User: The target is an archaeal Gins51 C-terminal domain-containing protein.

Target sequence: MNKQRDLYKEIIELWRKEIETSEVVEIPEGFLKNLSEYMLHERRSNSLRERQNIATILKEKELEIVSMILKDLFEIREEKIRYYFLMKKEKISLESSDDYFLLDKIHETIQELSRSIENILHGSFVKEEKLLKKIRRIGIVKKEIPKYVDEDGRAYGPFKVGDIVSLPQREFAILMSQGYLEEIKIYKWLK

Starting minibinder: MSRRDRREAMEALLALVRSLMESDDPPEFAAELLDAVDESDDEDMPEEAQDKFDEVLRAIRPA

Computed backbone of the complex, before any changes:
Amino acid sequence: MNKQRDLYKEIIELWRKEIETSEVVEIPEGFLKNLSEYMLHERRSNSLRERQNIATILKEKELEIVSMILKDLFEIREEKIRYYFLMKKEKISLESSDDYFLLDKIHETIQELSRSIENILHGSFVKEEKLLKKIRRIGIVKKEIPKYVDEDGRAYGPFKVGDIVSLPQREFAILMSQGYLEEIKIYKWLK
Amino acid sequence: MSRRDRREAMEALLALVRSLMESDDPPEFAAELLDAVDESDDEDMPEEAQDKFDEVLRAIRPA
């Protein structure tokens, strides 16, 4: 009887559950893609109207509030993930590739801070020329990538087709240009 | 505003908007909210109603 409106119900249920529990709530596989497509579709449908009416205005307000709820949902998840990394020093076990994408962003931030502090304590200063190496991008492996070592001696890979990877900007750009990676898009239109 | 208060406000506002979308005869309180119209295409909306809606939206956004 009803085809696509229930994504909003799923969003609200995930949000409430995330608020109510202390552990990270697992998001369904494909949720981020479905969300991105839903928001794009709803905004396009609204923008095609020559004159706004009450129904169009209400839909715009609904989407605005849903966006605020989603931002809060992801903020709660970030806080919980940071807590696990900082206080429990445990790896969070989640099954969906969407969760791995979000976890990797948080993990990179924590690792870079830890490295910077350790460098300072050993009498080293963080060099600005390494800033580009700290910018990481996320992608899906399209062709098997063998193990390799970067200029700093960090080993990466091997990666199999379908793996989700986080690589520094330079290495990511090279591998993507050669067809080894496809970048995972971030839903920027949810602002 | 506390994060709990903000979340309650967002949930309440979403419930109100959804109720208005499904209703043939919206409550009187909702009629004021319906007068809050996007300025780009309709200039008939009372300034006070627009200000109220924008104020609620600002109150539930993070600082």
């Amino acid at each position: 009887m009803n085809k696509q409106r229930d994504l909003y119900k799923e969003i609200i249920e995930l949000w409430r559950k995330e608020i109510e529990t202390s552990e990270v709530v697992e998001i369904p596989e494909g949720f981020l893609k479905n969300l991105s497509e839903y928001m794009l579709h709803e905004r396009r449908s609204n923008s095609l109207r020559e004159r706004q009416n009450i129904a169009t205005i209400l839909k715009e307000k609904e989407l605005e509030i849903v966006s605020m709820i989603l931002k809060d949902l992801f903020e709660i998840r970030e806080e919980k993930i940071r807590y696990y990394f900082l206080m429990k020093k445990e790896k969070i076990s989640l099954e969906s590739s969407d969760d791995y994408f979000l976890l990797d962003k948080i993990h990179e931030t924590i690792q870079e801070l830890s490295r910077s502090i350790e460098n300072i304590l050993h009498g080293s200063f963080v060099k600005e020329e390494k800033l580009l190496k700290k910018i990481r991008r996320i992608g899906i492996v399209k062709k098997e990538i063998p193990k390799y070592v970067d200029e700093d001696g960090r080993a990466y890979g091997p990666f199999k087709v379908g793996d989700i990877v986080s690589l520094p900007q330079r290495e990511f750009a090279i591998l993507m240009s050669q067809g080894y990676l496809e970048e995972i898009k971030i839903y920027k239109w949810l602002k | 505003m506390s994060r709990r208060d903000r979340r309650e406000a967002m949930e309440a506002l979403l419930a109100l908007v959804r109720s208005l979308m499904e209703s043939d005869d919206p409550p009187e309180f909702a009629a004021e909210l319906l007068d809050a119209v996007d300025e780009s295409d309709d200039e008939d909306m009372p300034e006070e109603a627009q200000d109220k809606f924008d104020e609620v939206l600002r109150a539930i956004r993070p600082a």

Expert: Every structure and outcome here is a computed prediction, and none comes from a laboratory measurement.

User: After A49V, in helix 4 of a binder with no reliably modelled placement, does it bind the target more or less avidly?

Expert: More avidly, the prediction suggests, so this becomes the current lead. Val49 makes no consistent target contact, so any benefit is probably indirect, perhaps through the binder's own packing.

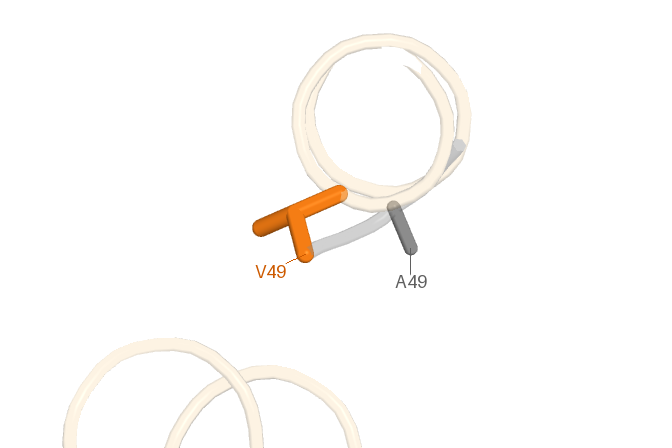
A49V, with the old binder overlaid on the new pose and no target residue near enough to draw; close-ups show old side chains gray, new ones orange and target residues blue. Here and below, any dashes link polar atoms that lie close in one sampled model; the text follows the consensus of the predictions, so the two can differ.

User: Binder Arg7, in helix 1, lies against target Trp15, Ile19 and Ile76 and pairs with Asp72, while Glu48 and Lys52 in helix 4 make no lasting contact. How would R7Y+E48D+K52M change engagement?

Expert: It strengthens predicted engagement, and all three are kept. The pose shifts: Tyr7 rests on target Trp15, Arg16 and Ile19, Met52 meets Glu64, Ile65 and Met68, and Asp48 grazes Met68. Binder Arg4 gains a salt bridge to target Glu20. The ring and methionine plausibly suit this largely nonpolar surface, though their effects cannot be separated.

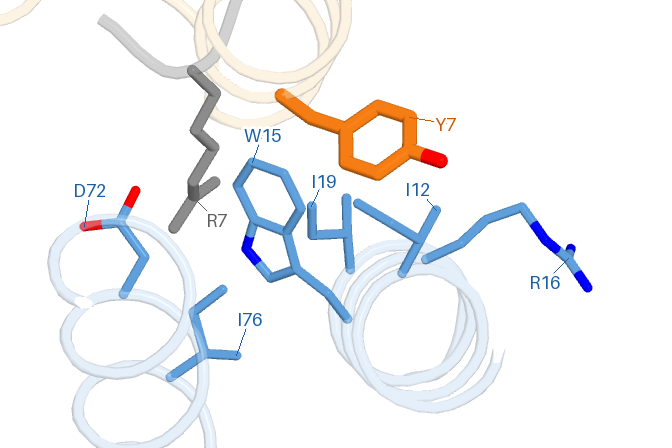
R7Y beside target Trp15, Arg16, Ile19 and Asp72.

User: Binder Met10 touches target Trp15, Met68 and Ile69, and Ile60 touches Leu58. Is M10L+I60V expected to be affinity-enhancing or affinity-reducing?

Expert: It is expected to be enhancing, and both carry forward. Leu10 and Val60 keep the same partners, and binder Asp48 settles against target Met68. Leucine may fill the site with less flexibility than methionine, but the contacts do little to explain the gain.

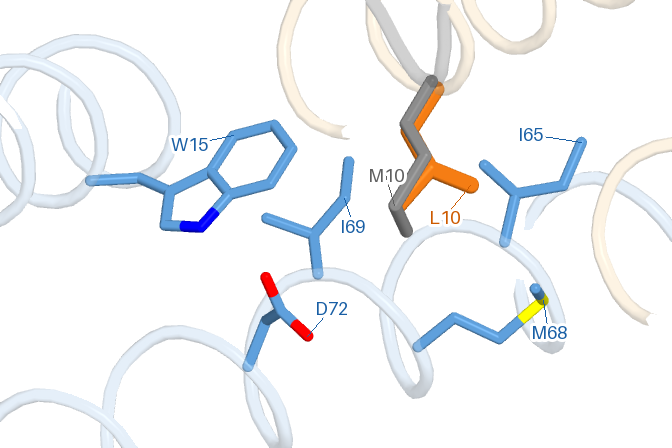
M10L beside target Trp15, Met68 and Ile69.

User: Binder Leu10 occupies that site, and Leu14 touches target Ile65. Is binding more or less avid after L10V+L14T?

Expert: Less avid, as modelled, so the current lead stands. Val10 keeps its partners, but Thr14 contacts target Tyr8 and Ile12 instead of Ile65, and binder Asp48 and Val60 lose their contacts. Smaller, beta-branched side chains may fill the interface less well and favor the helix less.

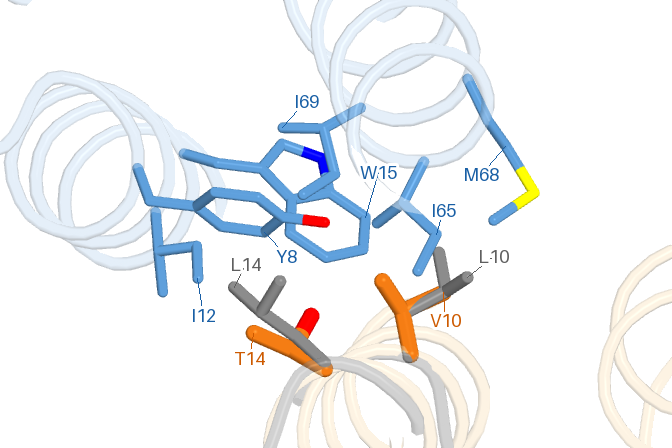
L10V+L14T near target Tyr8, Trp15 and Ile65, with the old binder overlaid on the new pose.

User: What would L10G+V17A+E55Q do to engagement? Besides the Leu10 contacts, binder Val17 touches target Glu62 and Ile65, and Glu55 pairs with Lys61 while close to Glu64.

Expert: It weakens predicted engagement sharply, leaving no reliable placement, and is dropped. Glycine and alanine remove nonpolar bulk from helix 1, and glycine also loosens helices. Those are likely causes, though Gln55 gives up a charge too.

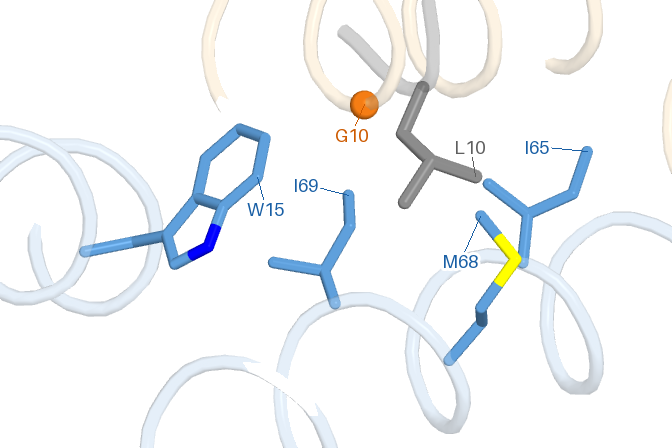
L10G beside target Trp15, Ile65, Met68 and Ile69.

User: Binder Glu55 has that salt bridge to target Lys61, and Ala59 touches Ile57. Should E55Q+A59L enhance or reduce affinity?

Expert: It is expected to reduce it, so neither is kept. Gln55 hydrogen-bonds to target Lys61 and Leu59 reaches Ile57 and Lys61, but binder Val60 loses target Leu58. The missing salt bridge or crowding by leucine could be responsible.

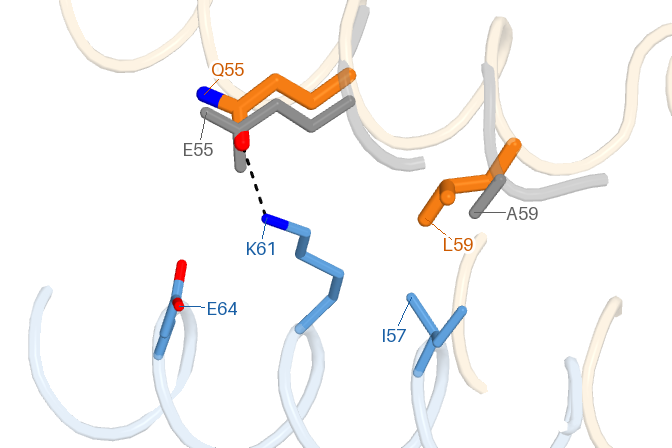
E55Q+A59L beside target Ile57, Lys61 and Glu64.

User: Binder Glu11 only brushes target Ile12 and Trp15, Val17 touches Glu62 and Ile65, and Ala63, in a loop, has no regular partner. After E11L+V17T+A63Q, is binding more or less avid?

Expert: More avid, by prediction, making this the current lead. Leu11 sits properly against target Ile12 and Trp15, Thr17 keeps valine's partners, and Gln63 remains free. Replacing a charge with leucine beside nonpolar residues is the likeliest explanation, though no mutant isolates it.

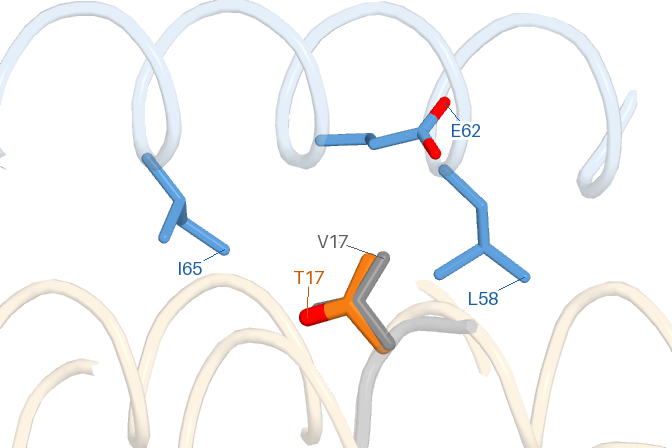
V17T beside target Leu58, Glu62 and Ile65.

User: How would L14F+D42F change engagement? Binder Leu14 touches target Ile65, and Asp42 in helix 3 has no stable contact.

Expert: It strengthens modelled engagement, and both join the current lead. Phe14 spans target Tyr8, Ile65, Val66 and Ile69, and binder Arg18 comes against target Glu62. The ring probably fills a hollow that leucine only partly used. Phe42 stays off the interface, although an indirect contribution is possible.

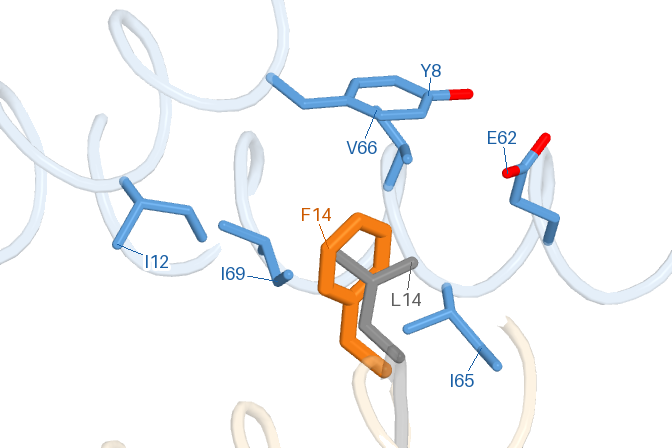
L14F among target Tyr8, Ile65, Val66 and Ile69.

User: Binder Glu43 in helix 3 has no regular partner, and Val56 touches target Lys61. Is E43P+V56I expected to enhance or reduce affinity?

Expert: It is expected to do neither, so the current lead stays. Ile56 still meets target Lys61, and Pro43 finds no partner. Binder Pro26 and Pro27 pick up target Leu58 and Ile54 respectively, without evident benefit.

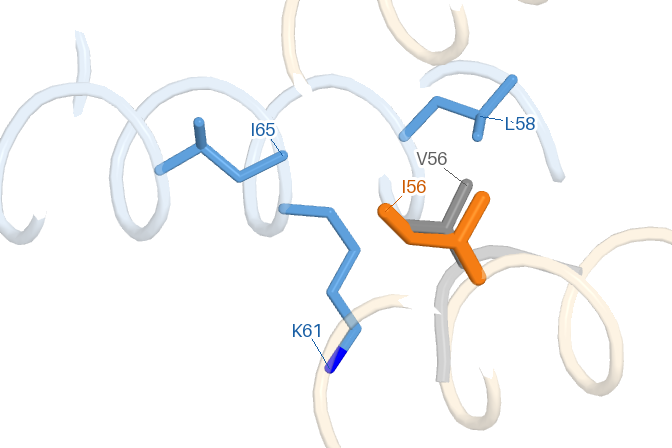
V56I beside target Leu58, Lys61 and Ile65.

User: Binder Pro26 in helix 2 and Asp41 in helix 3 have no lasting contacts, while Val56 touches target Lys61. Does P26L+D41G+V56I bind more or less avidly?

Expert: Far less avidly, the prediction suggests, with no dependable pose, and it is discarded. Ile56 is tolerated in the previous mutant, so suspicion falls on the other mutations. Losing proline or adding glycine might unsettle the binder's fold.

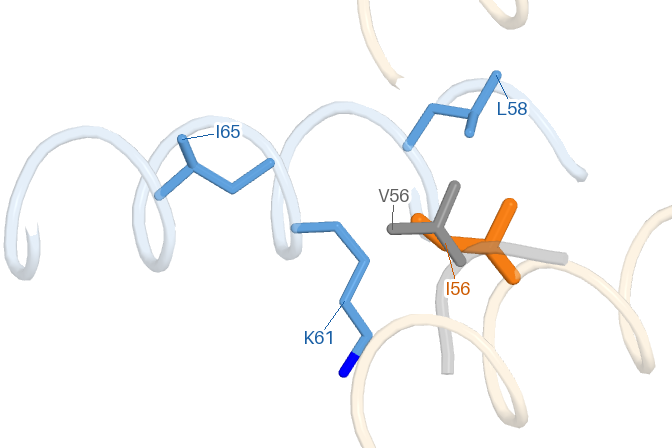
V56I shown with target Leu58, Lys61 and Ile65.

User: Binder Leu10 now touches target Trp15 and Met68, Met21 touches Leu58, Lys59 and Glu62, and Pro27 has no regular partner. How would L10D+M21W+P27V alter engagement?

Expert: It greatly weakens predicted engagement and is dropped. The pose shifts: Asp10 only skims target Met68, Trp21 meets Ile54 and Leu58, and Val27 stays free. Binder Arg3 and Arg4 lose their former salt bridges. A carboxylate probably suits this nonpolar site poorly, and tryptophan's bulk may add to the disruption.

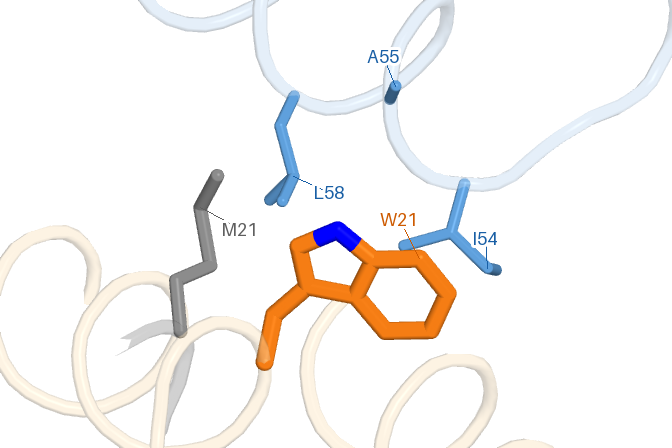
M21W near target Ile54, Ala55 and Leu58, with the old binder overlaid on the new pose.

User: Binder Tyr7 rests on target Trp15, Arg16 and Ile19, Val56 touches Lys61, and Leu34 in helix 2 has no stable target contact. Would Y7F+L34E+V56I be affinity-enhancing or affinity-reducing?

Expert: It is expected to be reducing, so none is kept. Phe7 and Ile56 retain their partners and Glu34 gains none, yet binder Phe14 loses target Ile69, and binder Arg18 no longer lies against target Tyr8 and Glu62. Glu34 may disturb the binder's internal packing, though the missing tyrosine hydroxyl could also matter.

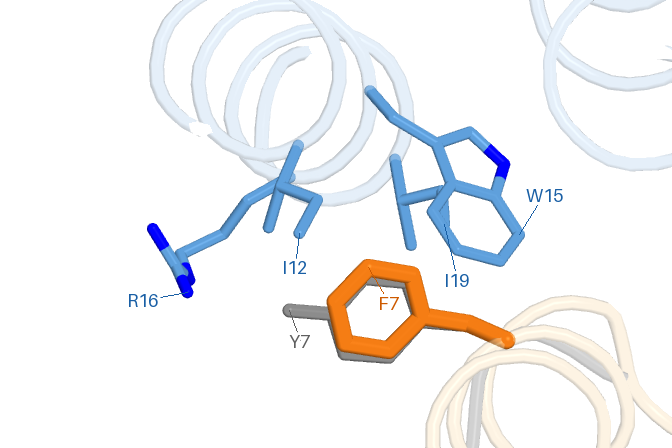
Y7F beside target Ile12, Trp15, Arg16 and Ile19.

User: Binder Pro27, Ala31 and Glu43, in helices 2 and 3, have no consistent target partners. After P27L+A31D+E43A, is binding more or less avid?

Expert: Apparently neither; predicted binding is about the same, and the current lead stays. The replacements also make no lasting contact, and the fold seems to tolerate them.

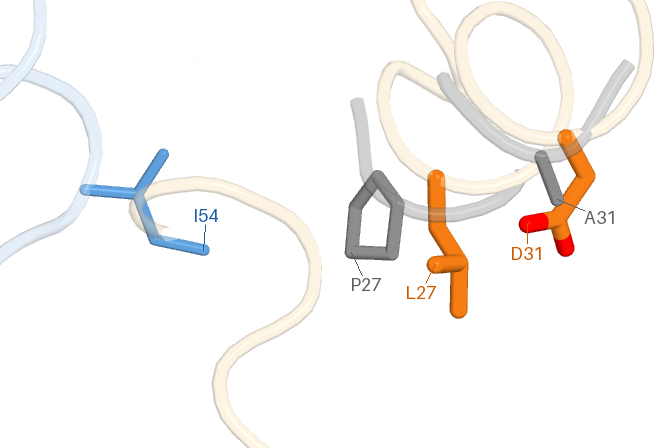
P27L+A31D with target Ile54.

User: Binder Leu20 in helix 1 touches target Leu58. How would L20V change engagement?

Expert: It weakens modelled engagement severely and is not kept. Val20 no longer reaches target Leu58, while binder Thr17 loses target Glu62 and binder Arg18 loses target Tyr8. As this mutation comes alone, the loss belongs to position 20. Leucine's length and preference for helices probably keep this stretch seated.

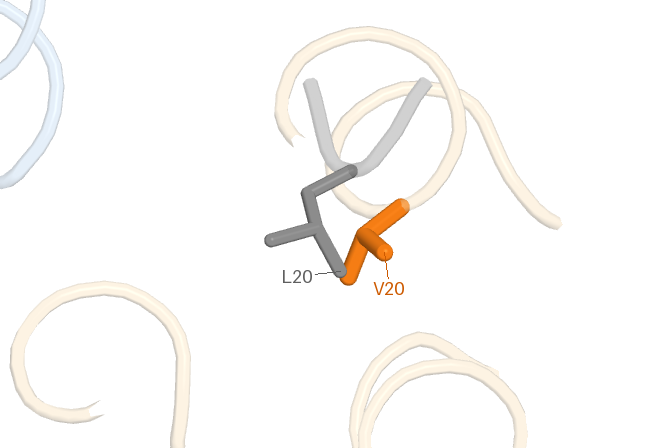
L20V, with the old binder overlaid on the new pose and no target residue near enough to draw.

User: Binder Arg3 lies against target Ile76 and pairs with Glu79, Leu13 touches Ile65, and Glu55 pairs with Lys61. Is R3K+L13G+E55Y expected to enhance or reduce affinity?

Expert: It is expected to reduce it greatly, and the current lead stands. In a shifted pose, Lys3 pairs with target Asp72 and Glu75, and Gly13 loses contact. Tyr55 meets target Ile54 and Ile57 and hydrogen-bonds to the Gln52 backbone. Binder Arg4 and Arg6 lose their bridges to target Glu20 and Asp72. Glycine in the main binding helix is a plausible cause, but any of the three could contribute.

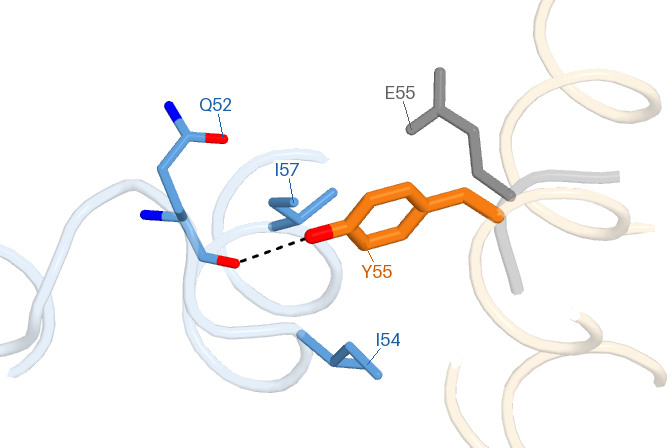
E55Y near target Gln52, Ile54 and Ile57, with the old binder overlaid on the new pose.

User: Binder Arg3 has those same partners, Thr17 touches target Glu62 and Ile65, and Ala59 touches Ile57. Does R3K+T17V+A59G bind more or less avidly?

Expert: Much less avidly, by prediction, with no trustworthy placement, so it is set aside. Earlier leads accommodate Val17, which points toward Lys3 or Gly59. Lysine may not reproduce arginine's contacts, and glycine may fray helix 4.

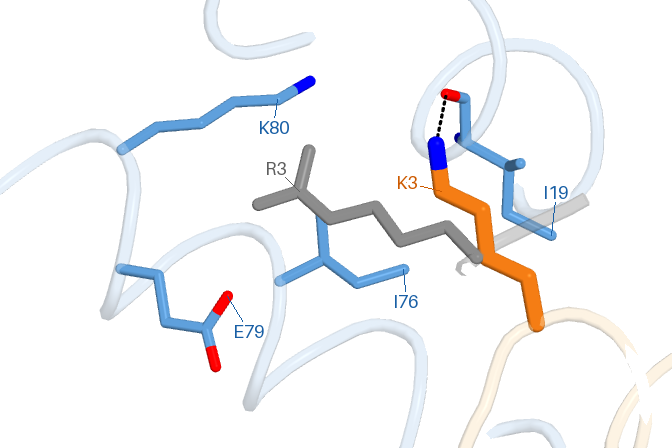
R3K beside target Ile19, Ile76, Glu79 and Lys80.

User: Binder Glu8 in helix 1 has no regular target partner. What would E8N do to engagement?

Expert: It leaves predicted engagement essentially unchanged and is not adopted. Asn8 also stays clear of the target, so this charge seems dispensable.

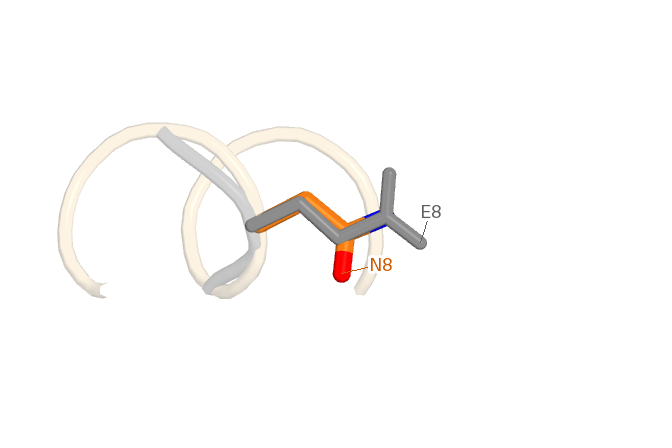
E8N, with no target residue near enough to draw.

User: Which design comes out best, and what does this target want?

Expert: The best is the lead reached with L14F+D42F, predicted to bind far better than the start and with a confidently modelled interface. It carries R7Y+M10L+E11L+L14F+V17T+D42F+E48D+A49V+K52M+I60V+A63Q.

Final sequence: MSRRDRYEALLALFALTRSLMESDDPPEFAAELLDAVDESDFEDMPEDVQDMFDEVLRAVRPQ

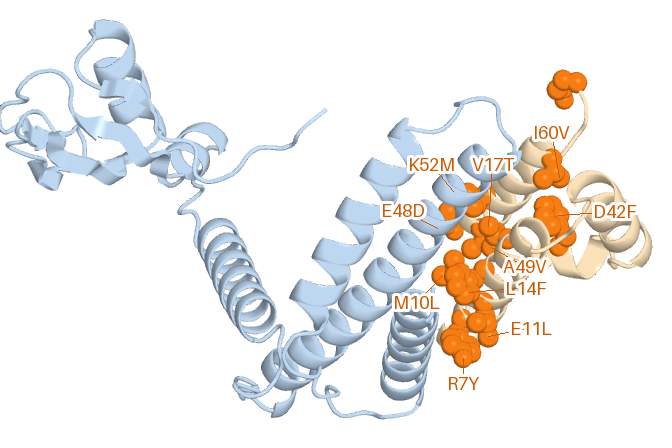
The final complex, with the target pale blue, the binder pale orange and side chains changed from the start as orange spheres.

The predictions favor a largely nonpolar face on binder helix 1. Tyr7, Leu10 and Leu11 surround target Trp15, the aromatic Phe14 spans target Tyr8, Ile65, Val66 and Ile69, and binder Leu13 and the compact Thr17 adjoin target Ile65. Binder Leu20 and Met21 cover target Leu58, with leucine clearly preferred over valine at 20. Helix 4 adds nonpolar support from Met52, Val56, the small Ala59 and Val60.

Around that face they favor complementary charges: binder Arg3, Arg4, Arg6 and Arg18 pair with target Glu79, Glu20, Asp72 and Glu62 respectively, and binder Glu55 with target Lys61.

They disfavor shortening Leu20 and, judging from combined mutations, glycine in the helices, a small or charged residue at 10, and loss of the Glu55 charge. Binder positions 8, 27, 31 and 43 look tolerant, but mutants altering Pro26 and Asp41, or Leu34, fare worse, so a residue away from the interface is not automatically safe to change.